# A minibinder for lumazine synthase

The target is 6,7-dimethyl-8-ribityllumazine synthase from Burkholderia cenocepacia, an enzyme of riboflavin biosynthesis. The site consists largely of loops rich in acidic residues and glycine, bordered by strands and helices, with some hydrophobic side chains alongside.

Target sequence: MEIGQYQPNLEGDGLRIGIVQSRFNEPVCNGLADACVEELERLGVTGEDVLLVSVPGALEIPLALQKLAESGQFDALIALGAVIRGETYHFELVSNESGAGITRIGLDFNLPIANAVLTTENDEQAVARMTEKGRDAARVAVEMANLTMALDQLGDDEDEEEDEDDEEERA

Starting binder, 64 residues: RKRVTSSQRERLRELRIRKRAIKEGGKSSEEVEEELENLDKSIREIFAEALGPDFVYIESFSDV

Predicted starting complex, target first:
Amino acid sequence: MEIGQYQPNLEGDGLRIGIVQSRFNEPVCNGLADACVEELERLGVTGEDVLLVSVPGALEIPLALQKLAESGQFDALIALGAVIRGETYHFELVSNESGAGITRIGLDFNLPIANAVLTTENDEQAVARMTEKGRDAARVAVEMANLTMALDQLGDDEDEEEDEDDEEERA
Amino acid sequence: RKRVTSSQRERLRELRIRKRAIKEGGKSSEEVEEELENLDKSIREIFAEALGPDFVYIESFSDV
């Protein structure tokens, strides 16, 4: 049986990207951000179309993302952070609350959010992963922006797009 | 909640792509700036239509 397949699209030209970076464990978070921004450039995203903001820690990421999503100015968002396991319940709480918040914002605003909040047992693991995870976050954001724009058109008609917005078709 | 339609997002992306191509072309600054201003105006008009006349479009995040 032959099926229709959408091919992943990593072209970043014309996309507007918002990034929230937490500051806890600055060397890891800066490593994530450096790799992410560099990869966005390699994918064709223009610097004037990228906004990076920082927050104290992973628990503050969801609210900042919500503000960026509410602005209507972005095609995708990226969360960068690090949560390192302690010997207490706090590691699971911070990791779960941050991740759930990020997922919720993306779904509530119909907006892709690449989650690159590292959750590791120690600093060495985070340092070892920060560069590739930062690059991967950029790729996920661009690919998902392109995918969601393509999927939005499945409900649209070319004539209706020229005349009206898609709210009439989905609401 | 108002939002940008898929048609508007695609048009905005096309305008931003054209804007970048013109900037990289390295042509005369006056003609280039006039065309870039027209593109920015078109982008602002699409956002005003989509999100309302009170929407404040940020043309470049480098200036924030």

All structures and binding outcomes here are computed predictions, not measurements.

At the start, the binder's helix 1 presents R9, R13, R16 and R20 to the target surface around D13 and D75. Binder residues I58 and F61, in helix 3, lie against the region around target R16 and Q73. Each variant is made from the running best, initially this design, and compared with it.

## Helix 3 and the N-terminal loop

Problem 1. What does F61→L, in the binder's helix 3, do?

Solution. Predicted affinity is about unchanged, and the replacement is not kept. Binder F61 rests against target R16, E48, D49, V50, L51, Q73 and F74. Leucine preserves most of this, along with the backbone hydrogen bond to E48, although neither it nor binder F55 now packs against target Q73. A smaller hydrophobic side chain seems adequate in this setting.

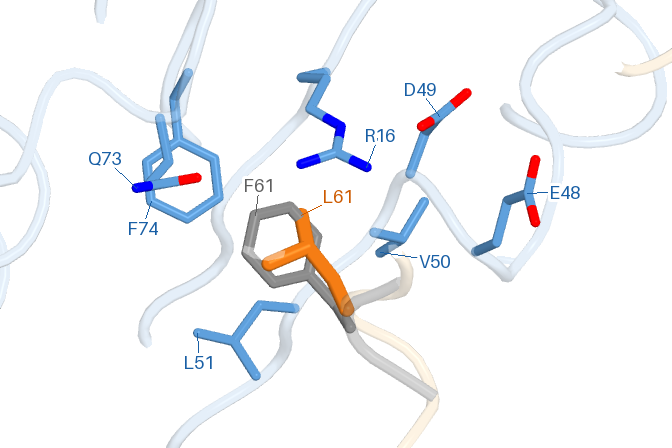
F61→L, with the old side chain gray, the new one orange, and target residues including V50, L51 and F74 blue. The close-ups each come from a single predicted structure, whose polar contacts are dashed; the description keeps to bonds found in a majority of the models.

Problem 2. How does the binder fare with T5→D + F61→V, in its N-terminal loop and helix 3?

Solution. It is far less likely to bind, by the model, which cannot place it with confidence. Binder T5 has no steady contact to lose, whereas valine may be too short to fill the place of F61. Aspartate also adds negative charge facing an acidic target, so either replacement could be responsible.

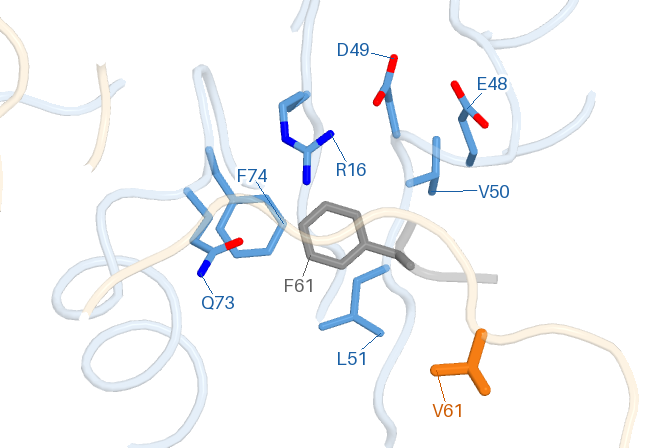
F61→V laid onto the earlier pose, near target V50, L51 and F74.

Problem 3. What follows from T5→I alone, in the same loop?

Solution. Predicted affinity falls sharply, and no reliable pose emerges. Since binder T5 has no consistent partner on the target, the contacts do not explain this result.

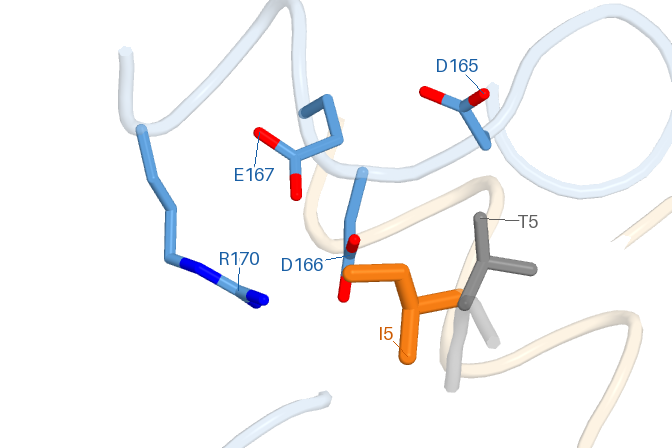
T5→I laid onto the earlier pose, with target D165, D166, E167 and R170.

## Along helices 1 and 3

Problem 4. What is the effect of R20→S + F61→H, in binder helices 1 and 3?

Solution. This variant is expected to be a much weaker binder, and its placement is uncertain. Serine cannot reproduce the salt bridge from binder R20 to target D13, and histidine offers target L51 and F74 a more polar ring. Both losses are plausible causes, but they cannot be separated.

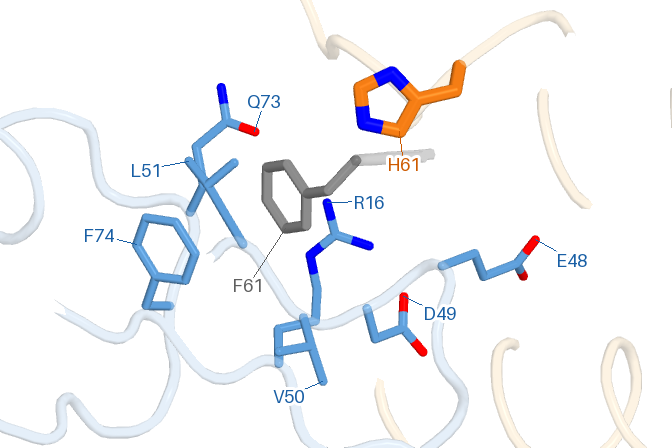
F61→H superimposed on the earlier pose, among target R16, L51 and F74.

Problem 5. How does K23→F, in the binder's helix 1, compare with the running best?

Solution. By the model, binding becomes far less likely, with no dependable pose. Binder K23 only grazes target E48, so direct contacts explain little. Trading a positive charge for an aromatic ring may be costly beside an acidic surface.

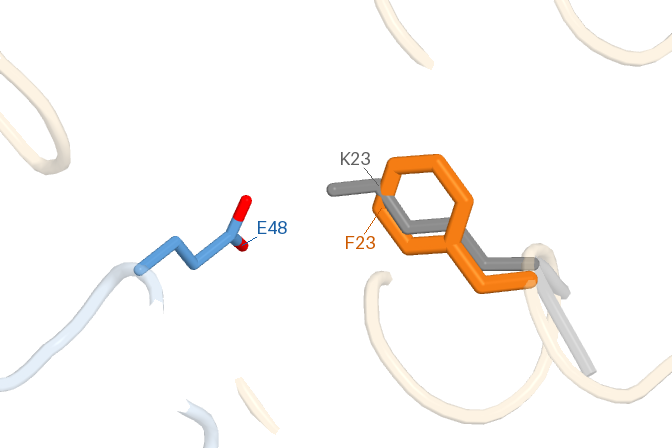
K23→F laid onto the earlier pose, beside target E48.

Problem 6. What happens with R20→E, in the same helix?

Solution. Predicted affinity falls steeply, and the model settles on no clear arrangement. Glutamate puts a negative charge where binder R20 pairs with target D13, probably turning attraction into repulsion. The starting design remains the running best.

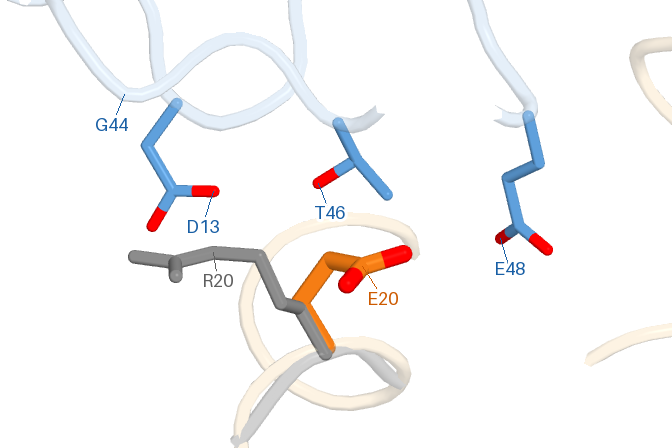
R20→E laid onto the earlier pose, with target D13, G44, T46 and E48.

Problem 7. What does S60→D do in the binder's helix 3?

Solution. Predicted affinity rises, and this variant becomes the running best. Serine hardly reaches target E48, while aspartate lies against it. That brings like charges together, which is normally unfavorable, so the contact does not readily explain the gain.

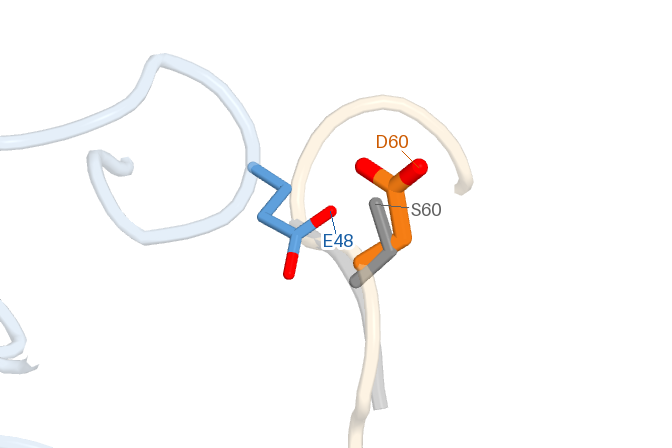
S60→D beside target E48.

Problem 8. How does the binder respond to R20→K in helix 1?

Solution. It is expected to be a far weaker binder and has no convincing pose. In the running best, binder R20 forms salt bridges with target D13 and D49 and a hydrogen bond with T46. Lysine keeps the charge, but this particular arrangement may depend on arginine's broad guanidinium group reaching several partners at once.

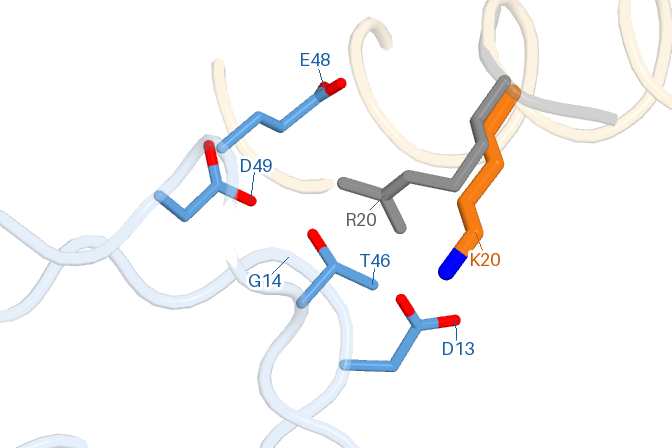
R20→K laid onto the earlier pose, near target D13, T46 and D49.

Problem 9. What comes of V56→L + I58→E, in the binder's helix 3 and the loop leading into it?

Solution. Predicted affinity falls. Loop position 56 loses its backbone hydrogen bond to target Q73. Binder E58 retains the backbone bonds to target R16 and Q73 but lacks isoleucine's packing against Q73. A looser hold on that glutamine, through either replacement, may account for the decline.

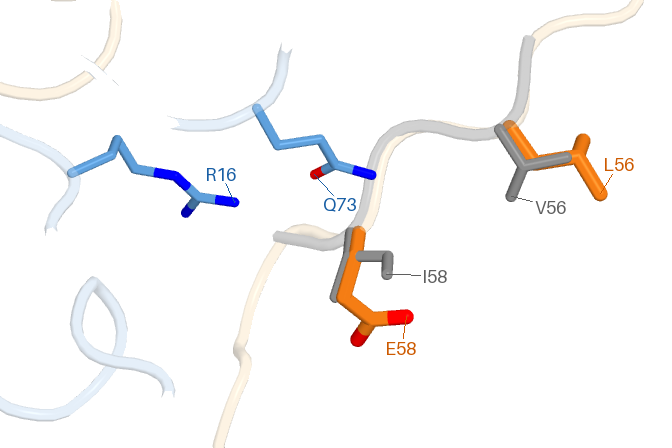
V56→L + I58→E with target R16 and Q73.

Problem 10. With D60 in the binder, what does F61→L do in helix 3?

Solution. This time the variant is expected to be a weaker binder, and it is set aside. As before, binder positions 55 and 61 stop packing against target Q73, while binder Y57 now gains a hydrogen bond to target R16. The similar losses leave it unclear why the outcome differs.

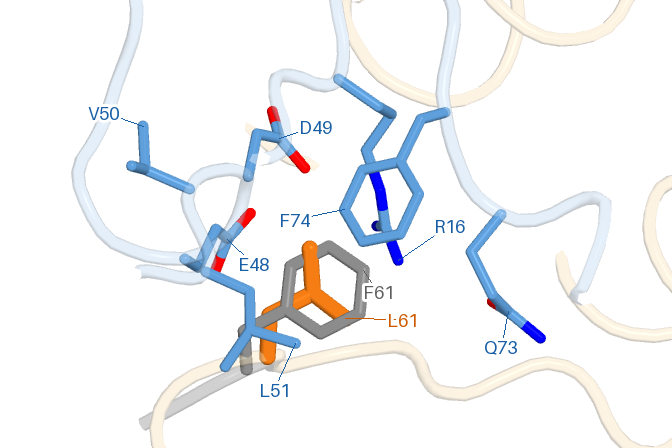
F61→L among target R16, L51, Q73 and F74.

Problem 11. How does R20→M + F61→Q, in binder helices 1 and 3, turn out?

Solution. The model makes binding much less likely and finds no trustworthy pose. Methionine cannot form salt bridges with target D13 and D49, and glutamine brings a polar amide to target L51 and F74. Either mismatch could contribute.

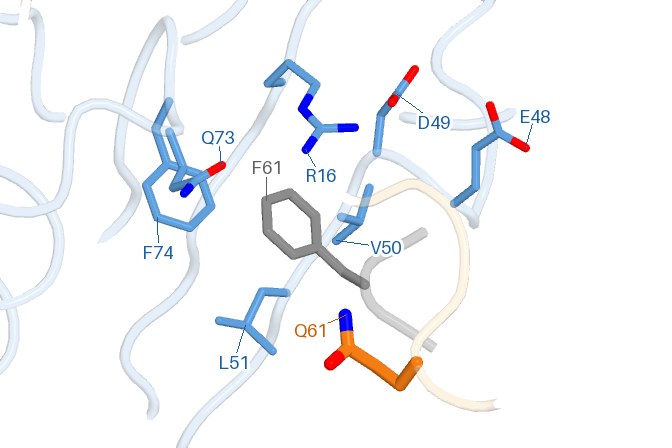
F61→Q superimposed on the earlier pose, near target V50, L51 and F74.

Problem 12. What is the result of R13→V, in the binder's helix 1?

Solution. Predicted affinity falls a long way, leaving the pose unresolved. Binder R13 donates hydrogen bonds to the backbone of target E11 and D13, bonds with N146, and lies along G14 and L15. Valine's short, nonpolar side chain cannot make those bonds, which suggests that an anchor is lost.

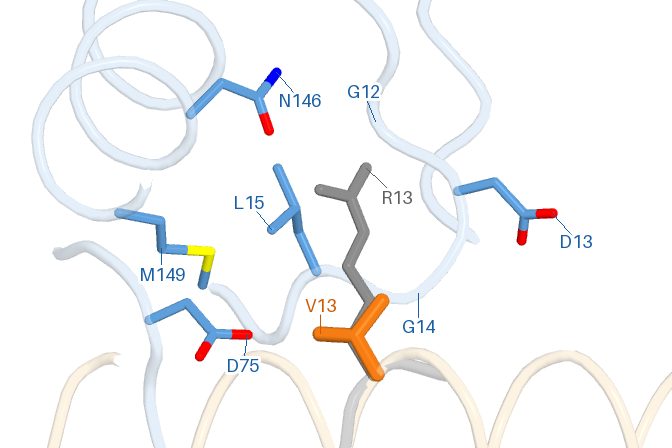
R13→V laid onto the earlier pose, with target D13, G14, L15 and N146.

Problem 13. What does I58→P + F61→L do in the binder's helix 3?

Solution. Predicted affinity rises greatly, and both replacements enter the running best. The pose shifts: binder P58 gives up isoleucine's backbone bonds and settles against target L51 and F74, while L61 has no lasting contact. In helix 1, binder K19 gains a salt bridge to target E48, and R20 exchanges its hydrogen bond to target T46 for one to the backbone of G44.

Because F61→L alone lowers predicted affinity on this background, proline appears decisive, at least alongside leucine. Its rigid, nonpolar ring seems to take over the hydrophobic patch.

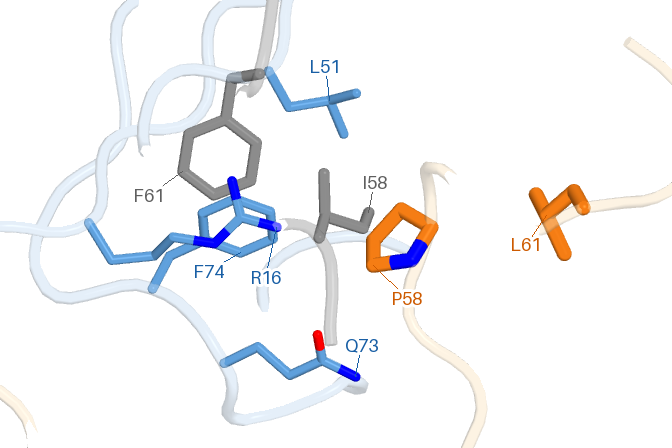
I58→P + F61→L, with the old binder laid onto the new pose, near target R16, L51, Q73 and F74.

## Helix 2 and its neighbors

Problem 14. What follows from S6→D + F47→V, in binder helices 1 and 2?

Solution. The variant is much less likely to bind, by the model. Binder S6 only brushes target D152, whereas aspartate presses a like charge against it. Valine loses the contact between binder F47 and target Q73, and binder E59 leaves target L51. Repulsion, lost packing or both may outweigh the new contacts made by binder R3, R9 and R13.

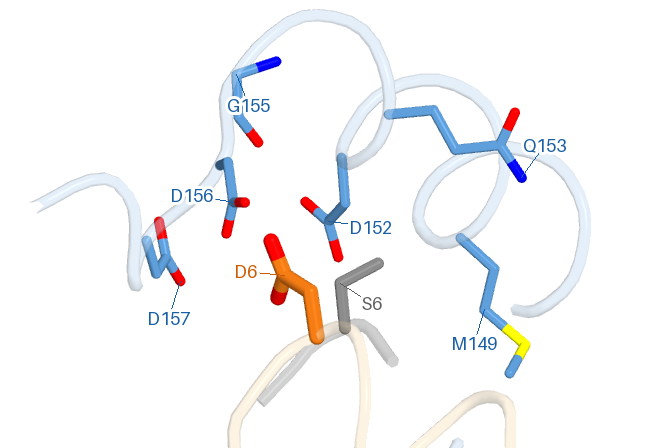
S6→D near target D152, D156 and D157.

Problem 15. How does E59→L, in the binder's helix 3, fare?

Solution. A much weaker binder is expected. Leucine touches target L51 and Q73 but cannot keep glutamate's salt bridge to target R16. Binder V56 also loses its backbone bond to target Q73, and binder P58 slips off target L51. The charge pair probably helps position this end of the binder.

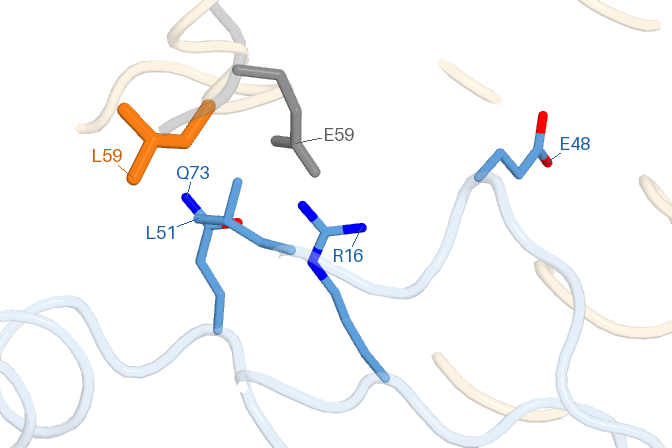
E59→L with target R16, E48, L51 and Q73.

Problem 16. What is the effect of K19→R + R20→K + D40→N + F47→Y, across binder helices 1 and 2?

Solution. Predicted affinity rises, and all four are carried forward. Binder R19 pairs with target D49 as well as E48, and binder Y47 adds a hydrogen bond to the backbone of target Q73. Binder K20 keeps the links to target D13 and G44, while N40 makes no steady contact.

No single replacement can be credited. Lysine may now be tolerated at position 20 because the pose has shifted, or because R19 engages target D49.

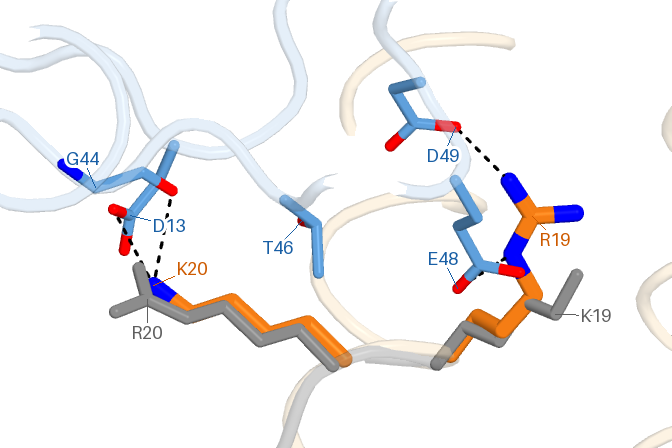
K19→R + R20→K with target D13, G44, E48 and D49.

Problem 17. What happens with E10→K + I17→L + Y47→F + F55→E, spanning binder helices 1 and 2 and the following loop?

Solution. Predicted affinity falls sharply, so none is kept. Phenylalanine removes tyrosine's hydrogen bond to target Q73, and binder E59 loses touch with target L51. Yet binder E55 gains a bond to target Q73, L17 reaches target G14, and position 10 stays marginal. These mixed changes do not clearly explain so large a fall.

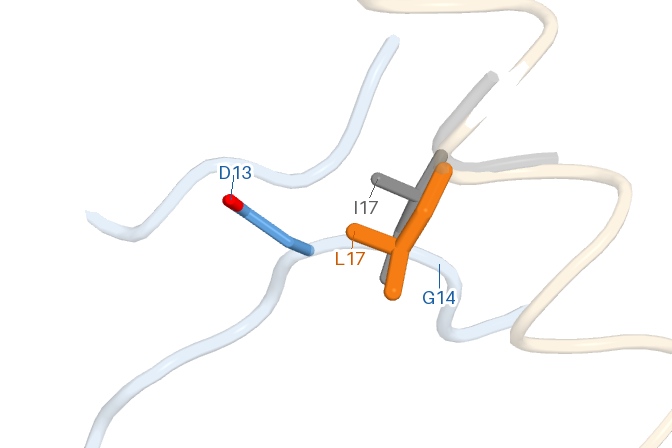
I17→L beside target D13 and G14.

## The whole interface

The best design overall comes from Problem 16 and carries K19→R + R20→K + D40→N + F47→Y + I58→P + S60→D + F61→L. It is expected to be a far stronger binder than the start, and its interface is predicted with confidence.

Final sequence: RKRVTSSQRERLRELRIRRKAIKEGGKSSEEVEEELENLNKSIREIYAEALGPDFVYPEDLSDV

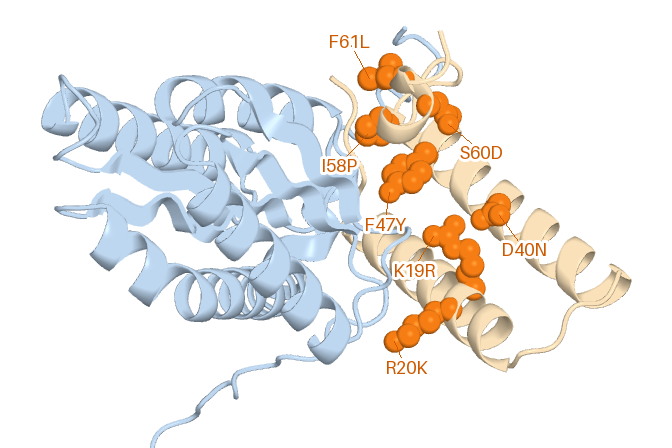
The final complex, with the target pale blue, the binder pale orange, and side chains that differ from the start as orange spheres.

The predictions favor long, positive side chains along the binder's helix 1. Arginine at 13 grips the target backbone at E11 and D13, while binder R9 and R16, never varied, pair with target D75. Basic residues at 19, 20 and 23 meet target D13, E48 and D49. Position 20 prefers arginine in the earlier pose and accepts lysine in the final combination.

Across the site, the predictions favor hydrophobic cover for target L51 and F74, best supplied here by binder P58 in the presence of L61. They also favor glutamate at 59 opposite target R16, and probably tyrosine at 47 against target Q73.

They argue against removing the charges at binder positions 13, 20, 23 and 59, and against isoleucine at 5. Aspartate at 6 and small or polar residues at 61 are also suspect, though these appear only in combination with other replacements.